User: My target is a protein tyrosine phosphatase superfamily phosphohydrolase (DUF442 family) from Novosphingobium.

Target sequence: MDTIINYIAITDRLGTAGQPTEAQFLKLCGDGLEVVINLAPDGLETSLPDEGALLSGLGVEYHHIPVPWNAPSVAQYRRFQDAMASAAGKRTLVHCQANYRVTAFIAPYAQAHLGWTRVEAEALLAQIWNSRPDFAMGEDWREFIAQARQAEGLPA

Starting minibinder: RKFKLKKDATSEELIKLLDDMLQDIKDGKITEEEFNEYKKEFRKNLKNSEEYKLFVVFLEGAEHTFAEKRK

Here is the predicted structure of the unmutated complex.
Amino acid sequence: MDTIINYIAITDRLGTAGQPTEAQFLKLCGDGLEVVINLAPDGLETSLPDEGALLSGLGVEYHHIPVPWNAPSVAQYRRFQDAMASAAGKRTLVHCQANYRVTAFIAPYAQAHLGWTRVEAEALLAQIWNSRPDFAMGEDWREFIAQARQAEGLPA
Amino acid sequence: RKFKLKKDATSEELIKLLDDMLQDIKDGKITEEEFNEYKKEFRKNLKNSEEYKLFVVFLEGAEHTFAEKRK
Repeated sequence: MDTIINYIAITDRLGTAGQPTEAQFLKLCGDGLEVVINLAPDGLETSLPDEGALLSGLGVEYHHIPVPWNAPSVAQYRRFQDAMASAAGKRTLVHCQANYRVTAFIAPYAQAHLGWTRVEAEALLAQIWNSRPDFAMGEDWREFIAQARQAEGLPA
Repeated sequence: RKFKLKKDATSEELIKLLDDMLQDIKDGKITEEEFNEYKKEFRKNLKNSEEYKLFVVFLEGAEHTFAEKRK
């Protein structure tokens, strides 16, 4: 069985990944998945049609917070904070297309809420964002992460 | 230039093809309309999960590049 693209476990109950297939979602739900937070915009080549309807029909709490590549924002990060609060204590997957958006959101969140050091957060980012040298994190995403840290009361 | 994924392409050949396409996108040699047609063609011809993963990372880079160009 293939693993979900770029899957990274954060805690016993919290995983991150790129886009799961329908079969992967069905397996996760059979294993007790309770919450999905999707940061991918609509209409990507990898998008699962009717993902929200599928998951809601399986009893999974679903949050869709589309994050475009050219405009990550603190407003989207605030929506993410609310979704994570709703997911507290539940078996949760946060996904996008390939885990780039998700690790950028999870890194400041884990520092603020999961007891992670900045070193641990940077290691998570590097695991995904440094995996291909021709696809390095640009200044807009560095600025977003700084803003998300500031929104959490952390140093930028 | 035209890009085609051959049925018998090795992983190394796929990686080079996708890197060359991404470079041509960065250089403005492939329009977003042409890219959308390439996406459909390539998706049909991926052989396995490893090729799919390579394709998805390419999609991220291409999507980002076109988003930057719209600014």

How does the binder sit?

Reply: Every structure and binding effect here is a prediction, with nothing made or measured in a lab. The binder's third helix supplies most of the interface. Its Lys53 and Val56 rest against target Ile5, its Glu60 reaches target Gln97, Ala98, Tyr100, Arg101 and Phe135, and its His64 lies on target Trp69 and Phe135. Binder Asp19 and Lys71 form salt bridges with target Arg132 and Asp140, respectively.

User: What happens if the binder's histidine 64 goes to glycine and alanine 67 to asparagine?

Reply: Predicted affinity is lower, and the mutant has no reliable placement. Glycine removes the ring that lay on target Trp69 and Phe135, while asparagine replaces a methyl group against target Asn70. Both tend to weaken helices, so either could be responsible.

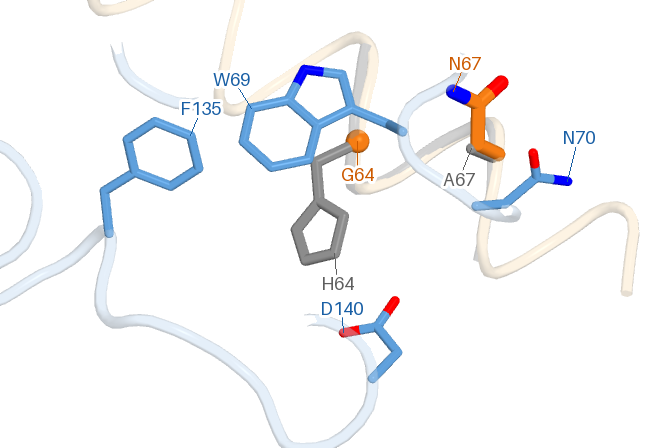
Histidine 64 to glycine and alanine 67 to asparagine, overlaid on the earlier pose near Trp69, Asn70 and Phe135, with old side chains gray, new ones orange and target residues blue. Here and below, any dashes link polar atoms that lie close in one sampled model; a bond that most other predictions lack is treated as absent in the text.

User: And leucine 59 to histidine?

Reply: Computed binding goes down. Leu59, on the third helix, leans against target Glu45, and a rigid, polar ring may fit there less well. The mutant's position is too uncertain to confirm that.

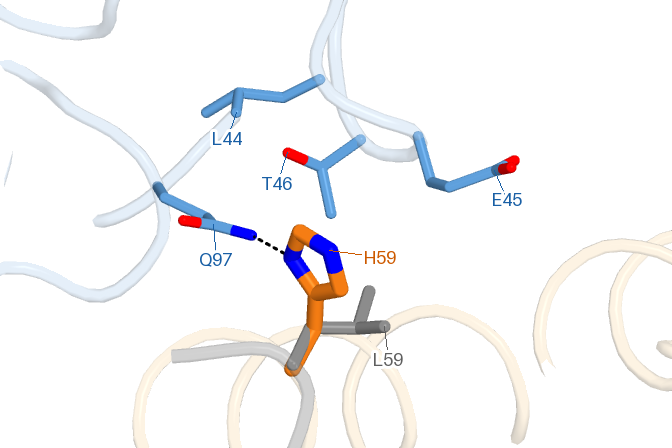
Leucine 59 to histidine, near target Glu45 and Thr46.

User: What about glutamate 60 to aspartate with glutamate 63 to glutamine?

Reply: This mutant is predicted to bind worse, with no clear docking arrangement. Both glutamates hydrogen-bonded to target Gln97, and Glu60 also paired with target Arg101. Aspartate may be too short to reach, but the neighboring loss of charge could matter too.

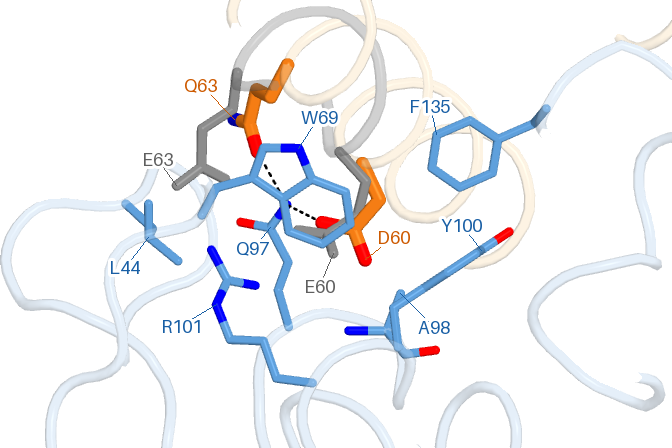
Glutamate 60 to aspartate and glutamate 63 to glutamine, near target Gln97 and Arg101.

User: How does leucine 59 to glutamate fare?

Reply: The modelled interaction gets weaker, and no dependable pose emerges. Repulsion from target Glu45 is plausible, but histidine also fared worse, so losing leucine's nonpolar surface may be the shared cause.

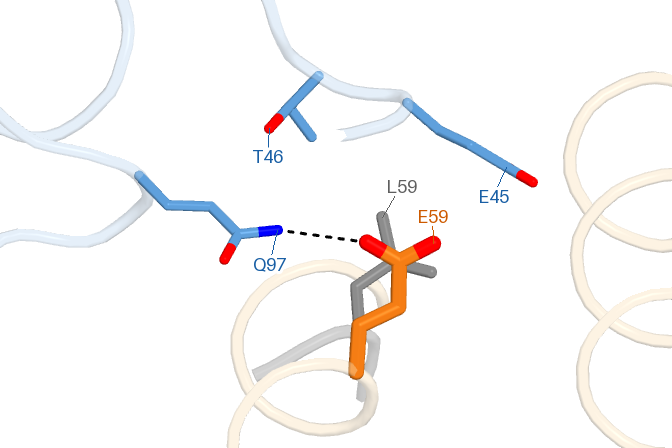
Leucine 59 to glutamate, beside target Glu45.

User: What of glutamate 60 to glutamine plus glycine 61 to glutamine?

Reply: Predicted affinity is much higher, making this the running best. Gln60 trades the salt bridge with target Arg101 for a hydrogen bond and nestles against Trp69, Tyr100 and Phe135. Where Gly61 only grazed target Phe135, Gln61 lies against it and Arg132.

Binder Lys53 gains a hydrogen bond to target Thr3, and His64 one to the target's Ala136 backbone, while binder Glu63 and Ala67 lose their holds on Gln97 and Asn70. A neutral amide may suit the aromatic surroundings, and replacing glycine may fill a gap and steady the helix, but neither swap can be credited alone.

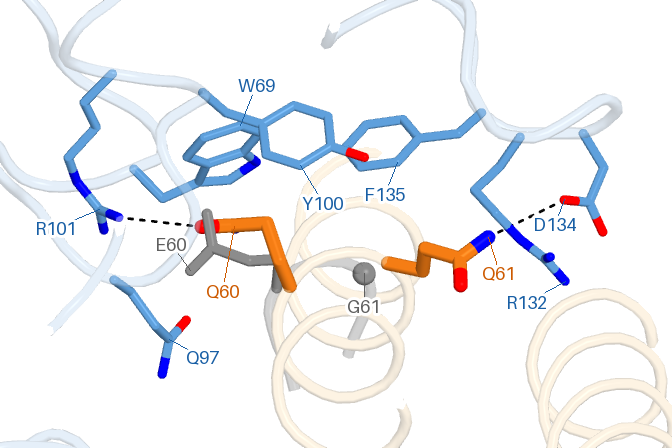
Glutamate 60 to glutamine and glycine 61 to glutamine, among target Trp69, Tyr100, Arg101, Arg132 and Phe135.

User: Building on that, lysine 53 to histidine?

Reply: Computed binding goes down sharply, leaving the binder's placement unresolved. Lys53 formed a salt bridge with target Asp2, hydrogen-bonded to Thr3 and touched Ile5. Shorter, mostly neutral histidine may be unable to keep those polar links in this design.

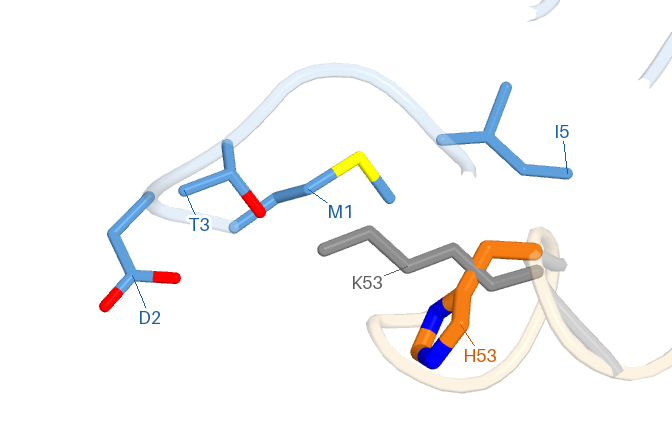
Lysine 53 to histidine, near target Asp2, Thr3 and Ile5.

User: And glutamate 63 to threonine with alanine 67 to valine?

Reply: The pair is predicted to bind worse. Thr63 still touches target Trp69, and Val67 sits more firmly on Trp69 and Asn70 than alanine did, so the contacts don't explain the drop. Both residues branch close to the backbone, which may strain the helix.

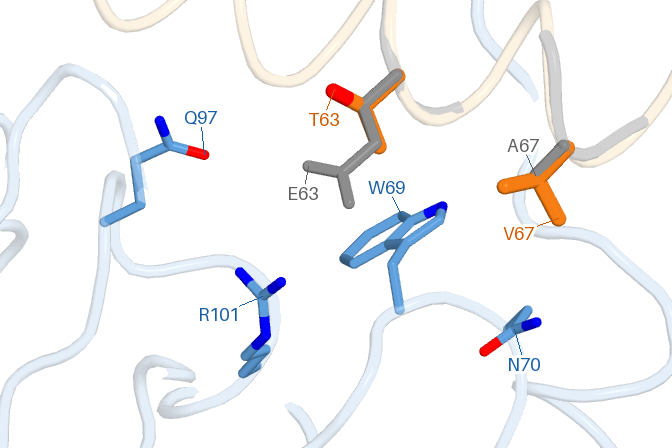
Glutamate 63 to threonine and alanine 67 to valine, by target Trp69 and Asn70.

User: Suppose glutamine 60 goes to histidine and histidine 64 to leucine?

Reply: The modelled interaction gets far weaker, with no trustworthy pose. Gln60 hydrogen-bonded to target Arg101, and His64 to target Trp69 and the Ala136 backbone. Leucine's side chain cannot make such bonds, and a ring at 60 may crowd the target's aromatics, though the effects can't be separated.

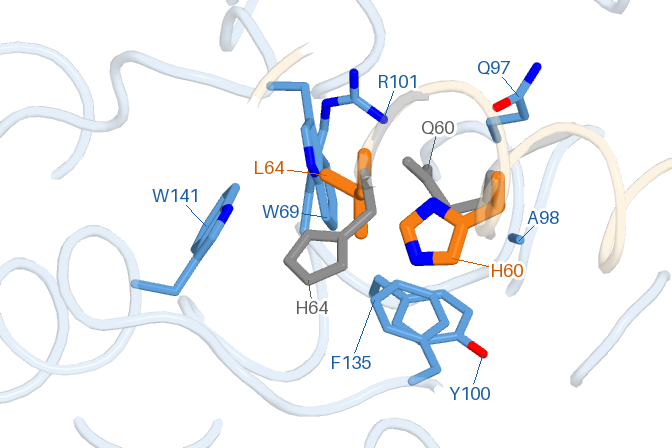
Glutamine 60 to histidine and histidine 64 to leucine, overlaid on the earlier pose near target Trp69, Arg101 and Phe135.

User: What about lysine 26 to tyrosine with leucine 59 to lysine?

Reply: Predicted affinity is much lower, and the docking is uncertain. Lys26, on the first helix, held target Asp134 through a backbone hydrogen bond and a salt bridge, and tyrosine lacks that charge. Lys59 could in principle pair with target Glu45, but any benefit is not enough here.

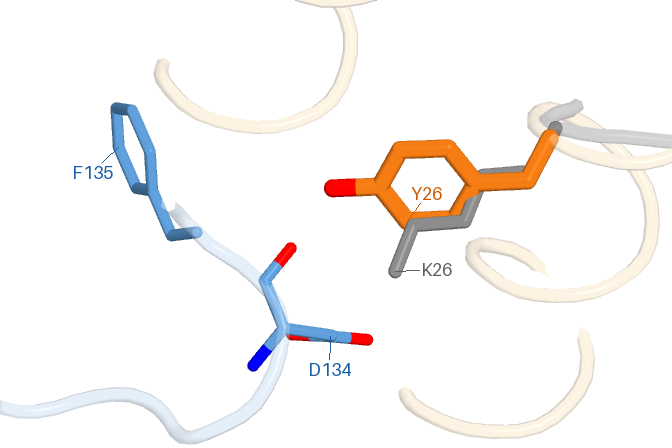
Lysine 26 to tyrosine, overlaid on the earlier pose by target Asp134.

User: How about lysine 53 to leucine?

Reply: Computed binding drops steeply, and the mutant finds no settled position. Leucine might still cover target Ile5, but it cannot reproduce lysine's polar links to Asp2 and Thr3.

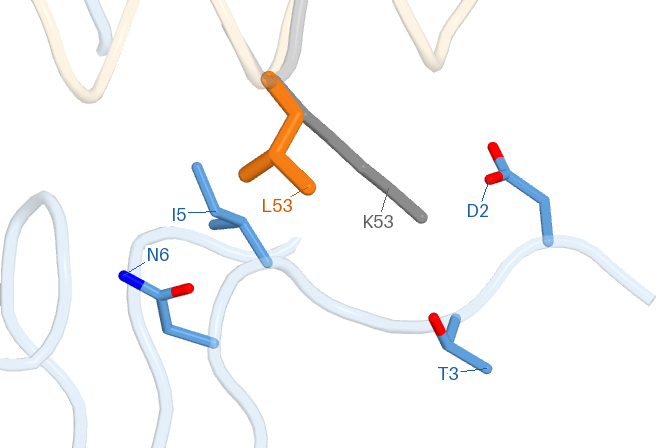
Lysine 53 to leucine, overlaid on the earlier pose near target Asp2, Thr3 and Ile5.

User: And tyrosine 52 to glutamine with lysine 71 to arginine?

Reply: They are predicted to bind far worse, without a credible pose. Tyr52, on the third helix, only brushed target Thr46, and arginine keeps the charge that paired the terminal Lys71 with target Asp140. The old contacts offer little explanation.

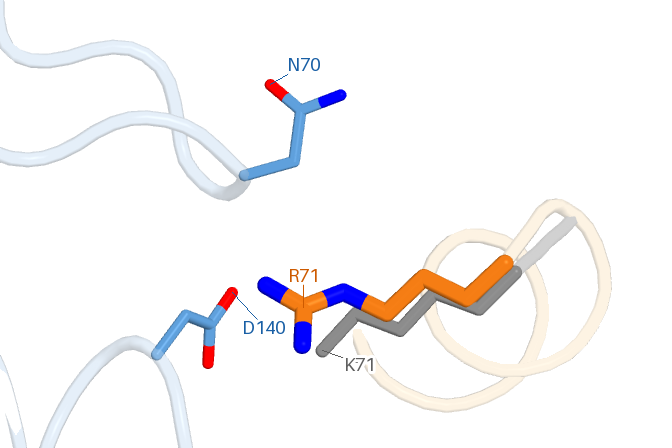
Lysine 71 to arginine, overlaid on the earlier pose near target Asp140.

User: What does isoleucine 15 to glutamine do?

Reply: The modelled interaction gets stronger, so Gln15 joins Gln60 and Gln61 in the running best. Ile15, on the first helix, had no lasting contact with the target, and Gln15 just grazes its Arg132. A polar group may suit that charged neighbor, but so faint a contact hardly explains the gain.

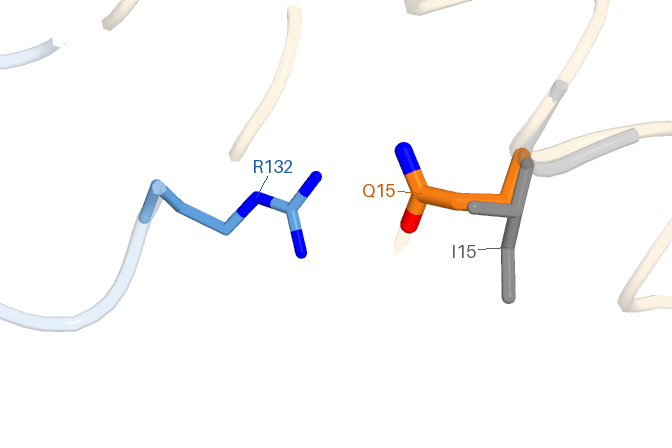
Isoleucine 15 to glutamine, near target Arg132.

User: Next, lysine 40 to asparagine with glutamate 63 to tyrosine?

Reply: Predicted affinity is far lower, and the binder can't be placed with confidence. Lys40, on the second helix, only skimmed target Glu45, whereas Glu63 lay on target Trp69 and formed a salt bridge with Arg101. Losing that bridge is a plausible cause, though untested alone.

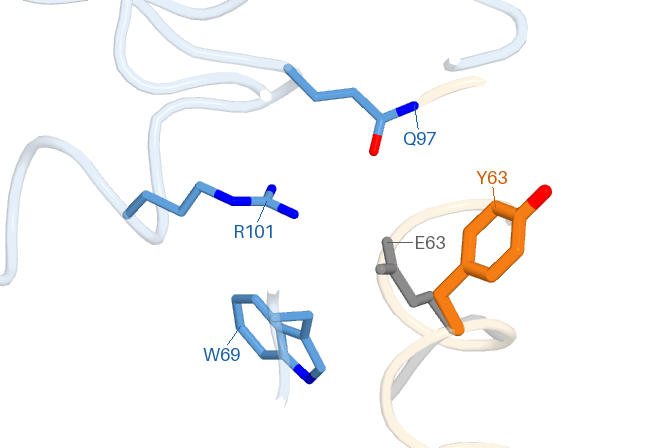
Glutamate 63 to tyrosine, overlaid on the earlier pose near target Trp69 and Arg101.

User: And tyrosine 52 to threonine?

Reply: Computed binding goes down a long way. The faint touch on target Thr46 disappears, as does the distant salt bridge between binder Lys26 and target Asp134. Tyrosine's large ring may help hold the binder in shape, which would also fit the drop in the mutant carrying Gln52.

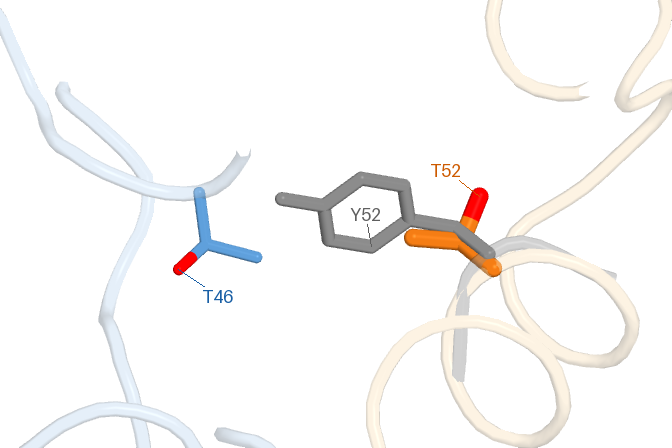
Tyrosine 52 to threonine, near target Thr46.

User: What about lysine 53 to alanine with glutamine 61 to asparagine?

Reply: This mutant is predicted to bind much worse, and its pose is unclear. Lys53 reached target Thr3 and Ile5, while Gln61 covered target Arg132 and Phe135. Both swaps shorten the side chain, so either may leave a gap.

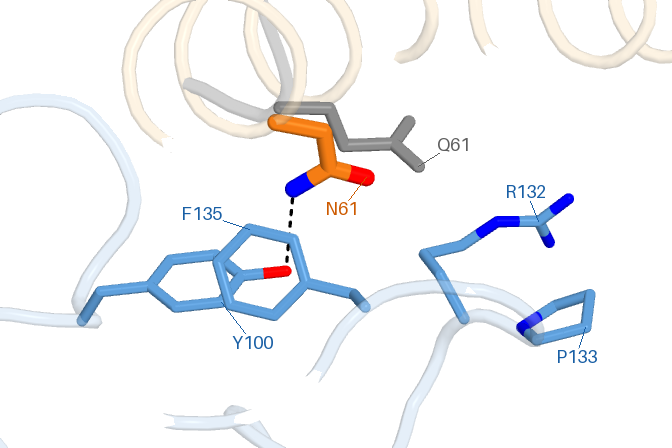
Glutamine 61 to asparagine, near target Arg132 and Phe135.

User: How does alanine 67 to leucine do?

Reply: The modelled interaction gets much weaker, with no convincing placement. Ala67 lightly touched target Trp69 and Asn70. Room may be limited there, consistent with the drops in the mutants carrying Asn67 or Val67.

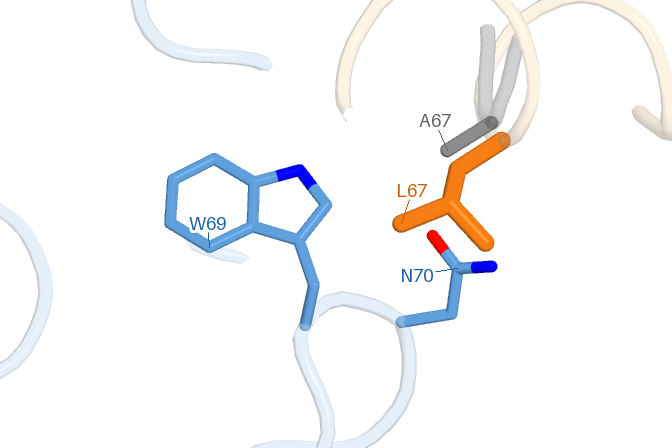
Alanine 67 to leucine, overlaid on the earlier pose by target Trp69 and Asn70.

User: And lysine 53 to histidine, on the current running best?

Reply: Predicted affinity is higher, and His53 is carried forward. It gives up lysine's hydrogen bonds to target Thr3 but stays against Ile5. Binder Gln60 settles onto target Phe135, and binder Glu68 gains a hydrogen bond to target Asn70.

The same swap fared much worse before Gln15 arrived, when Lys53 also bridged to target Asp2. There may be less to lose now, but the contacts don't fully explain the reversal.

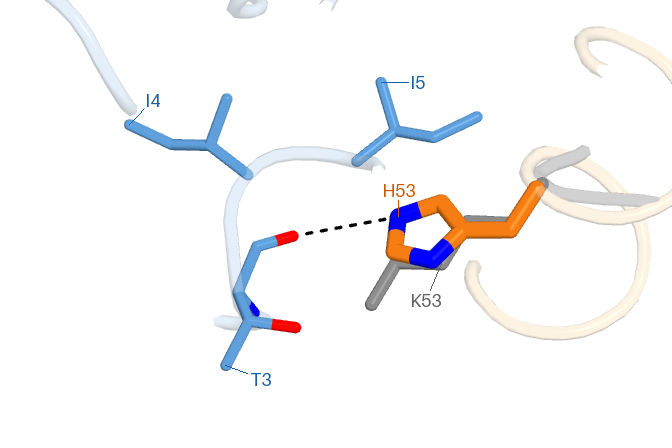
Lysine 53 to histidine, beside target Thr3 and Ile5.

User: What about histidine 64 to glycine by itself?

Reply: Computed binding falls heavily, and no firm pose remains. Glycine removes the packing on target Trp69 and Phe135 and the hydrogen bonds to Trp69 and the Ala136 backbone. It may also loosen the helix.

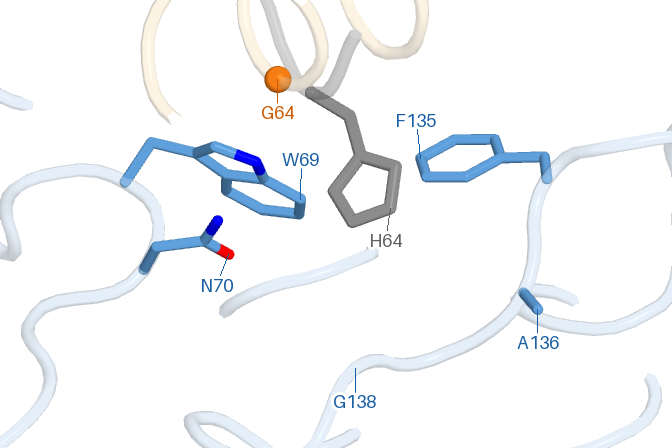
Histidine 64 to glycine, overlaid on the earlier pose near target Trp69, Phe135 and Ala136.

User: Which design is best overall?

Reply: The one carrying Gln15, His53, Gln60 and Gln61. It is predicted to bind far better than the start, with a confidently modelled interface.

Its sequence: RKFKLKKDATSEELQKLLDDMLQDIKDGKITEEEFNEYKKEFRKNLKNSEEYHLFVVFLQQAEHTFAEKRK

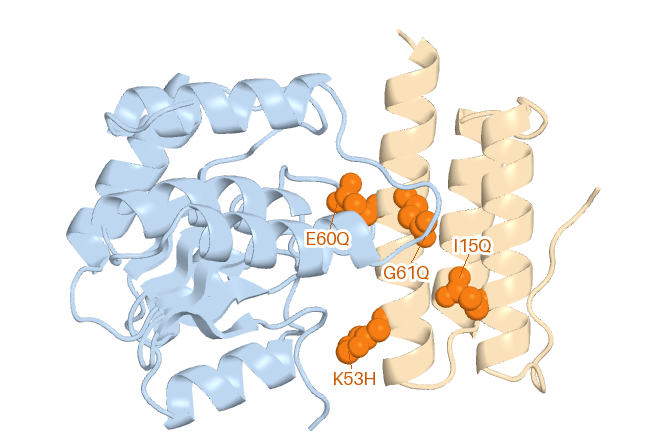
The final complex, with the target pale blue, the binder pale orange and side chains that differ from the start as orange spheres.

User: So what does this target want from a binder?

Reply: The predictions favor a helix whose polar side chains both pack and hydrogen-bond around target Trp69, Tyr100, Arg101 and Phe135: the binder's Gln60 and Gln61 as a pair, with His64. They also favor leucine at 59 against target Glu45, glutamate at 63, small alanine at 67 and tyrosine at 52, despite its scant contact. At 53, beside target Ile5, lysine or histidine is preferred depending on the background, with histidine ahead once glutamine occupies 15.

Around the edge, the best model keeps binder Asp19, Lys26 and Lys71 paired with target Arg132, Asp134 and Asp140, respectively, though their separate contributions are untested. The predictions argue against glycine at 64, bulk at 67, threonine at 52, leucine at 53, and histidine or glutamate at 59.